Researcher: The target is SKA complex subunit 1: MPRKGPAQSSAAVLKTSQESESNKELELSKKPSKHKDCIREMLFITTAEFENIPAYMKGRFTYDQINNVIQDINKAVVCKYKILKQSLKSMNNATRKLYQRFKDEECKETKGQYFIVDADIKEFTQMKVEKKFHVMLNMLRHCQRLREVRGGIIRYMLQ
The starting minibinder is: QKYKPLSKKELIKFIKEFEKELKKAKTAKEQLAVVKRIGKKYGIPPNFSVFQKYARRYLKLKQ

In silico complex, binder last:
Amino acid sequence: MPRKGPAQSSAAVLKTSQESESNKELELSKKPSKHKDCIREMLFITTAEFENIPAYMKGRFTYDQINNVIQDINKAVVCKYKILKQSLKSMNNATRKLYQRFKDEECKETKGQYFIVDADIKEFTQMKVEKKFHVMLNMLRHCQRLREVRGGIIRYMLQ
Amino acid sequence: QKYKPLSKKELIKFIKEFEKELKKAKTAKEQLAVVKRIGKKYGIPPNFSVFQKYARRYLKLKQ
Repeated sequence: MPRKGPAQSSAAVLKTSQESESNKELELSKKPSKHKDCIREMLFITTAEFENIPAYMKGRFTYDQINNVIQDINKAVVCKYKILKQSLKSMNNATRKLYQRFKDEECKETKGQYFIVDADIKEFTQMKVEKKFHVMLNMLRHCQRLREVRGGIIRYMLQ
Repeated sequence: QKYKPLSKKELIKFIKEFEKELKKAKTAKEQLAVVKRIGKKYGIPPNFSVFQKYARRYLKLKQ
């Protein structure tokens, strides 16, 4: 569970993973855990930031709902990037399929960055990916928590 | 449950402390710990939505 996230683009995992780095496991894969050391988590919105979001953009969403979205985004980011740092030979078939999708979704703009797509939210969280979710992403973009990179798919880049 | 009423003086102290500590946190995990700690200190449920209601009242006091 220890996080080694500096404050830079690789803010710490999890976290969290959530497990104890203490006795969970040592490095099992050949690949260094550079993504884990660099995993950027999205910071939760302050009350001042939420009050400054224009009313038309907020609609009836509450401060808690926006921060619940952030919590789920962070869960998905941690889960995704933990898989990306695993050794391929230690993966089961389902995990290998996820790994291949993550690699296929990378592009020039994602180099050195943390990003998610709608499929990652669907995979790792219970949140429904529908209009309400995307409205909340717009609010997070307003608060400079993410930016969009559009192409064949929309990539949400953690800022 | 019911939200604990805070006096004007308590409300100002609560929101200022919450926002100061939230800004100091460098990770989301640390931010969650701030909400938990500040909620316990003031007897307020450790929930961002609950904290939002107190923040709205604080902002009205300033204006």

Modeller: All the structures and outcomes here are computed predictions, untested by experiment.

Researcher: After R56D, how well does this binder bind?

Modeller: Probably better than before, so this mutant becomes the parent. Arg56, in the binder's third helix, only grazes target Phe50, and Asp56 has no steady contact. The binder shifts position, but the contacts don't explain the gain.

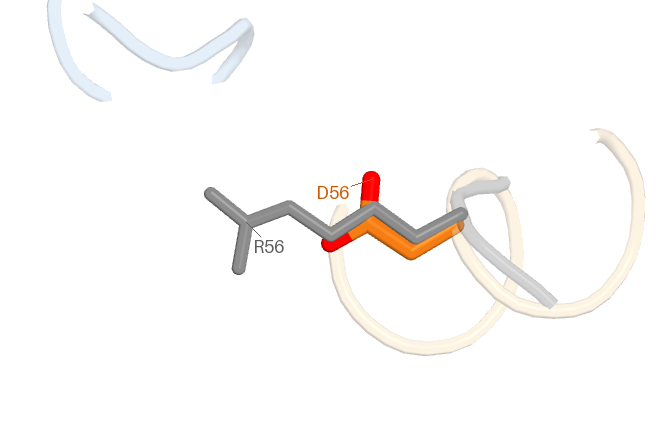
R56D, with the old side chain gray and the new orange; target residues, blue in close-ups, are too distant to appear here. Here and below, any dashes link polar atoms that lie close in one sampled model; the discussion ignores those that don't recur across predictions.

Researcher: Were the binder to carry Q52N, how would it fare against the parent?

Modeller: Likely better, and the replacement is kept. In helix 3, Gln52 rests against target Tyr63. The shorter Asn52 also meets target Asp64 and hydrogen-bonds to Asn67. As the binder shifts, its Lys53 forms a salt bridge with target Asp64, while its Ala55 meets Tyr63 and its Asp56 bonds to that tyrosine's backbone. Binder Leu32 loses target Phe44 and binder Phe48 loses Asn67, but the new polar network seems to outweigh this.

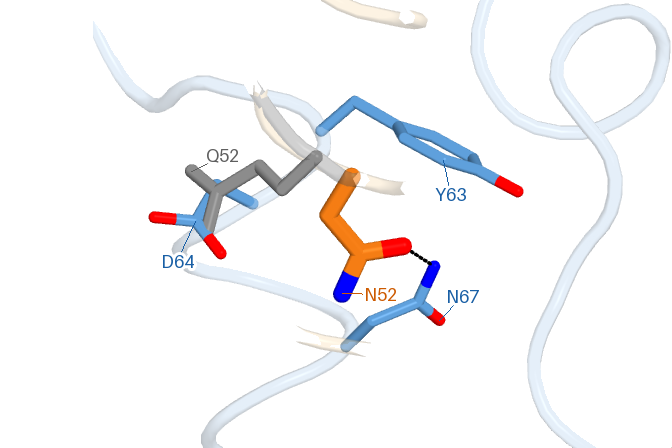
Q52N with target Tyr63, Asp64 and Asn67.

Researcher: Is binding preserved in the Q31K mutant?

Modeller: No, it's predicted to fall sharply. Gln31, in helix 2, lies against target Leu43 and Phe44 and hydrogen-bonds to the Phe44 backbone. With lysine, the binder can't be placed reliably. A neutral amide probably suits this loop better than a long, charged side chain.

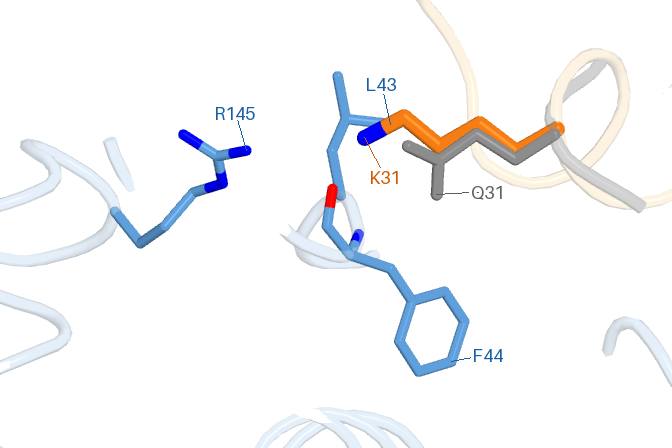
Q31K with target Leu43, Phe44 and Arg145.

Researcher: Explain what K36N/F48Y does to binding.

Modeller: It's predicted to impair it. Position 36, in helix 2, has no steady contact either way, and position 48, in helix 3, still touches target Phe44. The added hydroxyl may be unwelcome there, but neither replacement can be blamed alone.

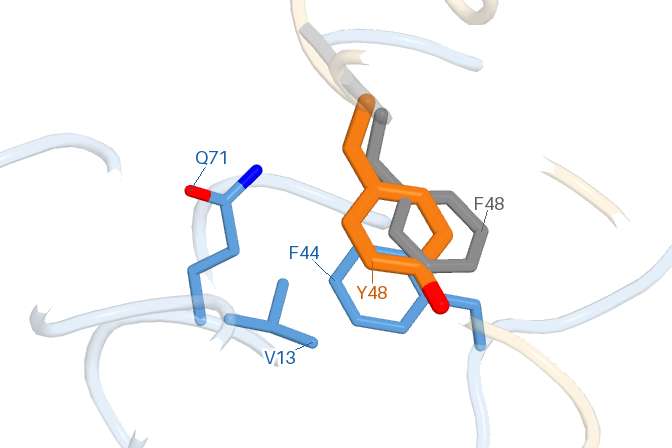
F48Y with target Val13, Phe44 and Gln71.

Researcher: Would A28P/L59Y tighten or loosen the grip?

Modeller: Likely loosen it greatly. In helix 2, Pro28 adds target Leu43 and Phe44 to alanine's contact with Glu41. In helix 3, Leu59 nestles among target Thr47, Phe50, Glu51 and Tyr63, whereas Tyr59 reaches only Ala48 and Glu51. The binder shifts and gains some helix 3 contacts, but its Glu19 loses a bond to the target's Thr47 backbone. Tyrosine's bulk or proline's rigidity could be responsible.

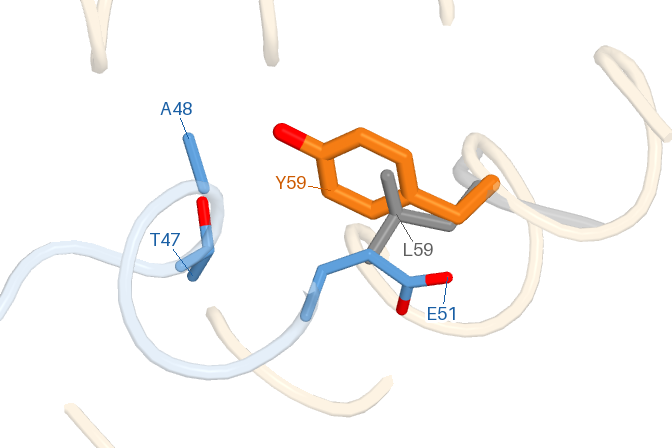
L59Y with target Thr47, Ala48 and Glu51.

Researcher: How well does it bind after E19H/D56Q?

Modeller: Probably far less well, with no dependable placement on the target. In the parent, helix 1's Glu19 hydrogen-bonds to target Thr47 and the Thr47 and Ala48 backbone, while Asp56 bonds to the backbone of target Tyr63 and Asp64. Carboxylates suit the exposed backbone NH groups where helices begin, so removing both may be costly, though their shares can't be separated.

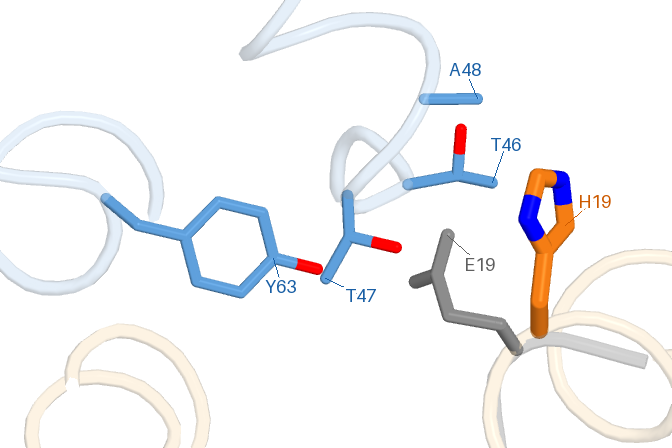
E19H with target Thr46, Thr47, Ala48 and Tyr63.

Researcher: How would a binder carrying L32S fare?

Modeller: Likely on par with the parent, which stays. Neither leucine nor serine holds a steady target contact from this helix 2 position.

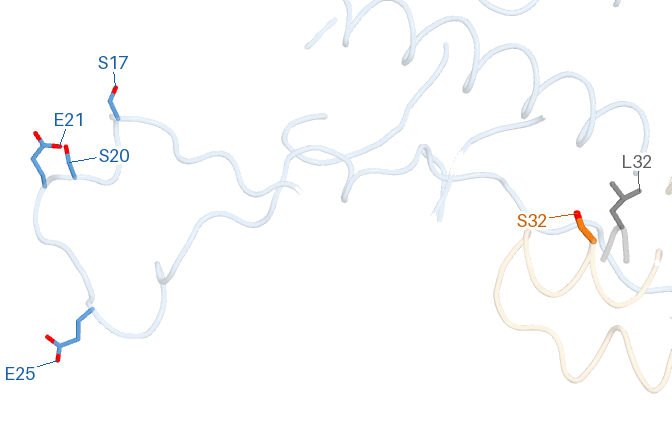
L32S with target Ser17, Ser20, Glu21 and Glu25.

Researcher: Does the E19D mutant preserve binding?

Modeller: It's predicted to preserve and improve it, making this the new parent. Asp19 keeps glutamate's contacts with target Thr46 and Thr47 and its hydrogen bonds to Thr47 and Ala48. Binder Ile15 now meets target Thr47, binder Phe18 meets Tyr63, and binder Asn52 bonds to Asp64. The shorter carboxylate may draw helix 1 closer.

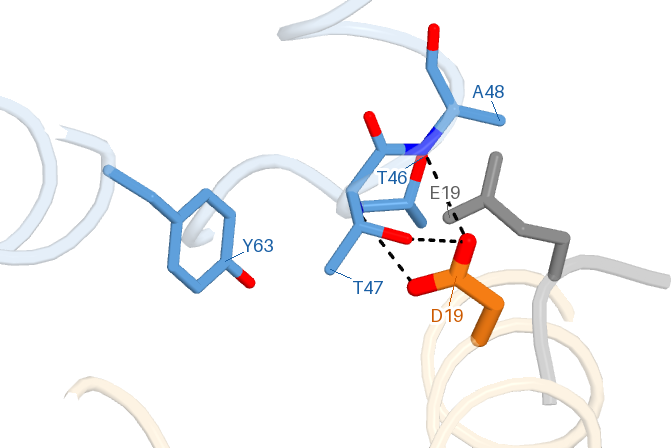
E19D with target Thr46, Thr47, Ala48 and Tyr63.

Researcher: What does K29V do to binding?

Modeller: It likely leaves it unchanged. Neither side chain engages the target steadily from this spot in helix 2, and Lys29 stays.

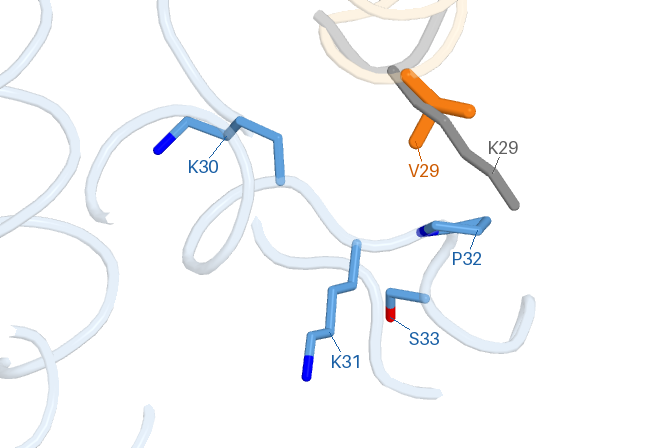
K29V with target Lys30, Lys31, Pro32 and Ser33.

Researcher: Would D19N tighten or loosen the grip?

Modeller: Loosen it, by prediction. Asn19 still hydrogen-bonds to target Thr47 and Ala48, and bonds to Thr46 too, but no longer packs against the threonines. Binder Phe18 loses target Tyr63, and binder Asn52 loses its bond to Asp64. Since size hardly changes, the negative charge seems to matter.

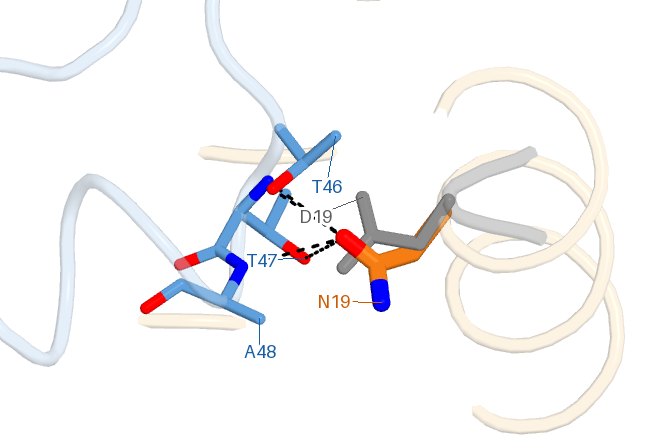
D19N with target Thr46, Thr47 and Ala48.

Researcher: After K62E, how well does it bind?

Modeller: Probably about as well as before, so Lys62 stays. Its salt bridge to target Glu51 gives way to neighbouring negative charges, which suggests that this pairing at the end of helix 3 contributes little.

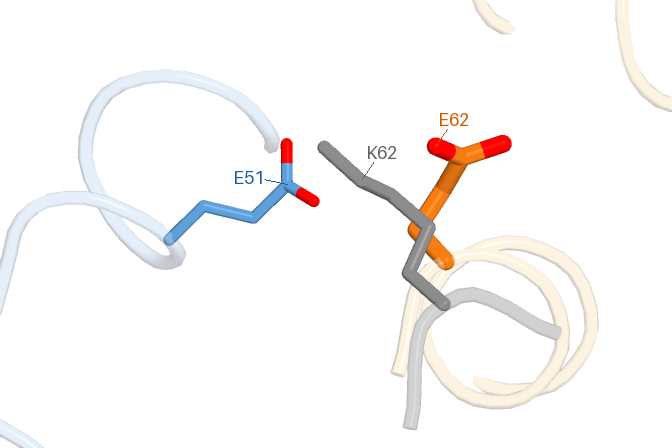
K62E with target Glu51.

Researcher: Were it to carry A28V/F48M, how would it compare?

Modeller: Likely better than the parent, and both replacements carry forward. Val28 keeps alanine's contact with target Glu41 and adds Leu43. Met48 lies against target Phe44, as phenylalanine does. Extra nonpolar surface or a more flexible fit could help, but neither replacement is isolated.

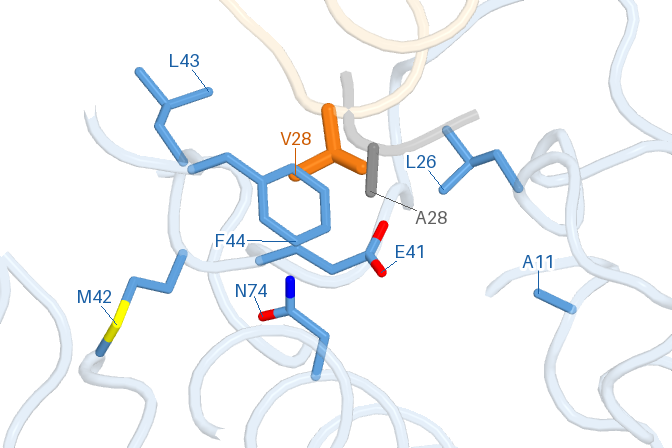
A28V with target residues including Glu41, Met42, Leu43 and Phe44.

Researcher: Is binding preserved with K26R?

Modeller: Yes, essentially, in the prediction. Both basic side chains only brush target Leu43 from a binder loop, and the parent stands.

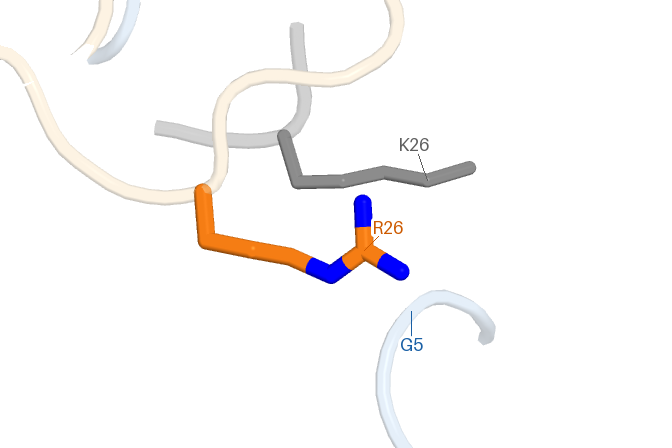
K26R with target Gly5.

Researcher: Explain the effect of K36L.

Modeller: Binding is expected to be unchanged, so it isn't adopted. Leucine, like lysine, finds no lasting target partner here.

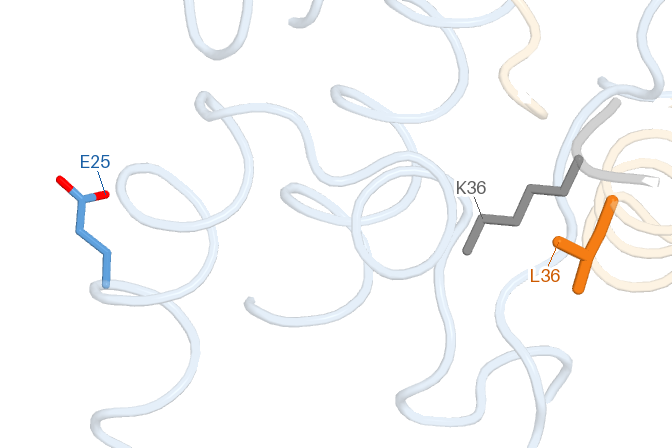
K36L with target Glu25.

Researcher: Would L32F tighten or loosen the hold?

Modeller: Neither, likely, and Leu32 stays. Phenylalanine settles against target Phe44, which leucine only skims. With serine also tolerated earlier, this position appears peripheral.

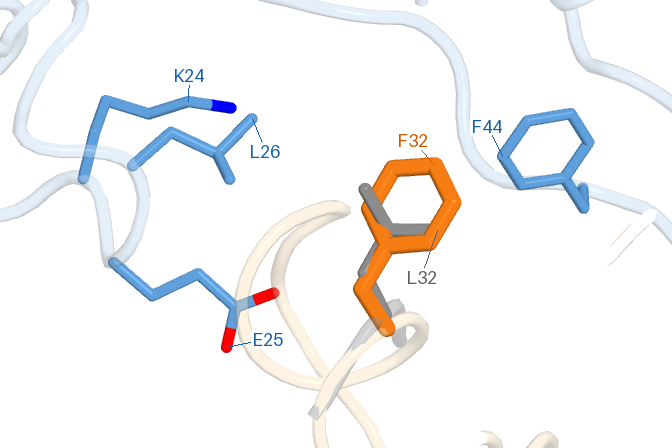
L32F with target Lys24, Glu25, Leu26 and Phe44.

Researcher: How well does it bind after K29L?

Modeller: Probably about as well as the parent, which is retained. Leucine just grazes the target's Lys31, where lysine has no steady contact. As with valine, a nonpolar group here seems to add little.

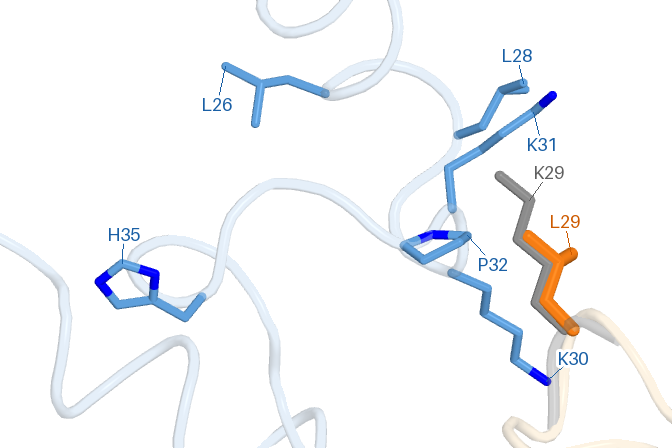
K29L with target residues including Lys30, Lys31 and Pro32.

Researcher: How would the V28M mutant fare?

Modeller: Likely on par with the parent, so Val28 stays. Methionine keeps target Glu41 and Leu43 and also reaches Phe44, without apparent benefit.

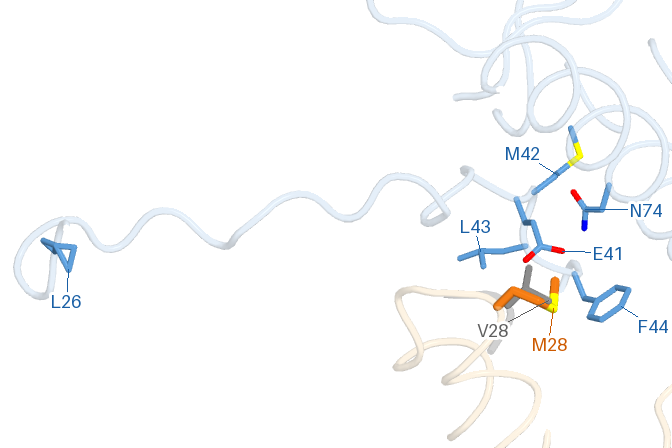
V28M with target residues including Glu41, Leu43 and Phe44.

Researcher: Is binding preserved in the I38M mutant?

Modeller: Yes, it's predicted to be much the same, and Ile38 remains. Neither residue makes a persistent target contact from this part of helix 2.

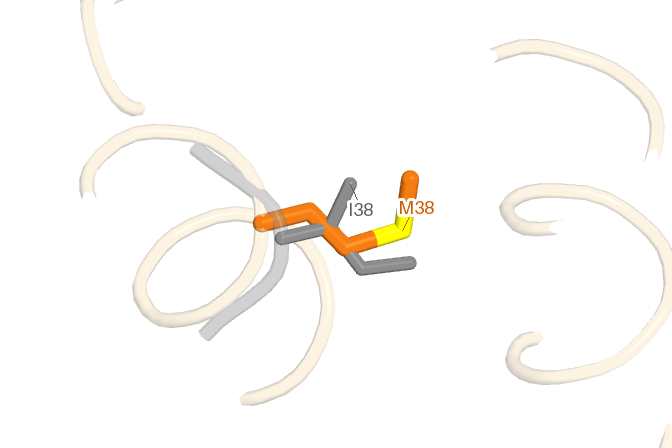
I38M, with no target residue near enough to draw.

Researcher: What does L22Y do to binding?

Modeller: It probably leaves it unchanged, and isn't kept. In helix 1, Tyr22 retains leucine's contact with target Thr46 and adds Phe44, which binder Val28 now touches too. Binder Asn52 loses its bond to target Asn67, so gains and losses may cancel.

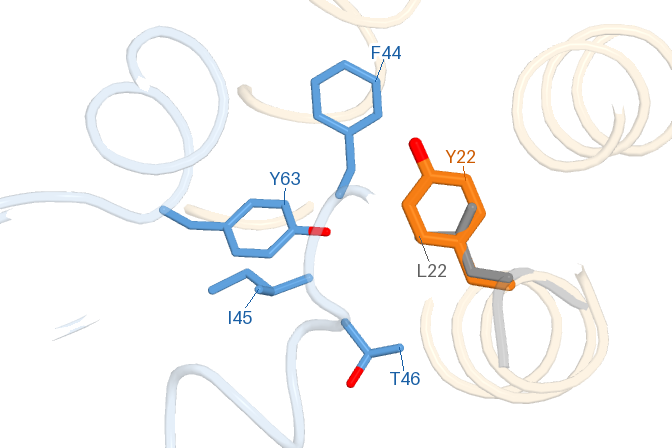
L22Y with target Phe44, Ile45, Thr46 and Tyr63.

Researcher: Which design comes out best overall?

Modeller: The one carrying E19D/A28V/F48M/Q52N/R56D. It is predicted to bind far better than the starting design, with a confidently modelled interface. Its sequence is: QKYKPLSKKELIKFIKEFDKELKKAKTVKEQLAVVKRIGKKYGIPPNMSVFNKYADRYLKLKQ

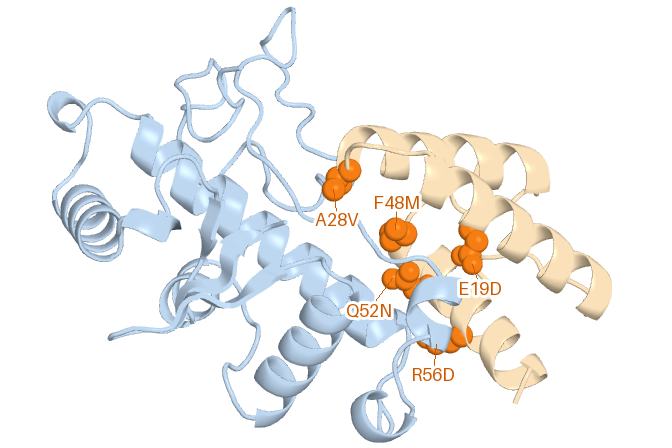
The final complex, with the target pale blue, the binder pale orange and side chains that differ from the start as orange spheres.

Researcher: What does this target want from a binder?

Modeller: The predictions favor short carboxylates where target helices begin: binder Asp19 at target Thr47 and Ala48, and binder Asp56 at target Tyr63 and Asp64, despite Asp64's like charge. They also favor neutral amides, with binder Gln31 bonding to the target's Phe44 backbone and binder Asn52 to Asp64 and Asn67. Binder Lys53 adds a salt bridge to Asp64.

Nonpolar side chains surround these bonds. Binder Val28 and Met48, favored as a pair, cover the target loop from Glu41 to Phe44. Binder Ile15 and Leu22 meet target Thr47 and Thr46, and binder Phe18, Ala55 and Leu59 gather around target Tyr63.

The predictions argue against lysine at binder position 31, losing the charge at 19, and the combinations E19H/D56Q, A28P/L59Y and K36N/F48Y. Further bulk at binder positions 22, 28 or 32 adds contact with target Phe44 but no predicted affinity, so well-placed hydrogen bonds look more valuable than extra packing there.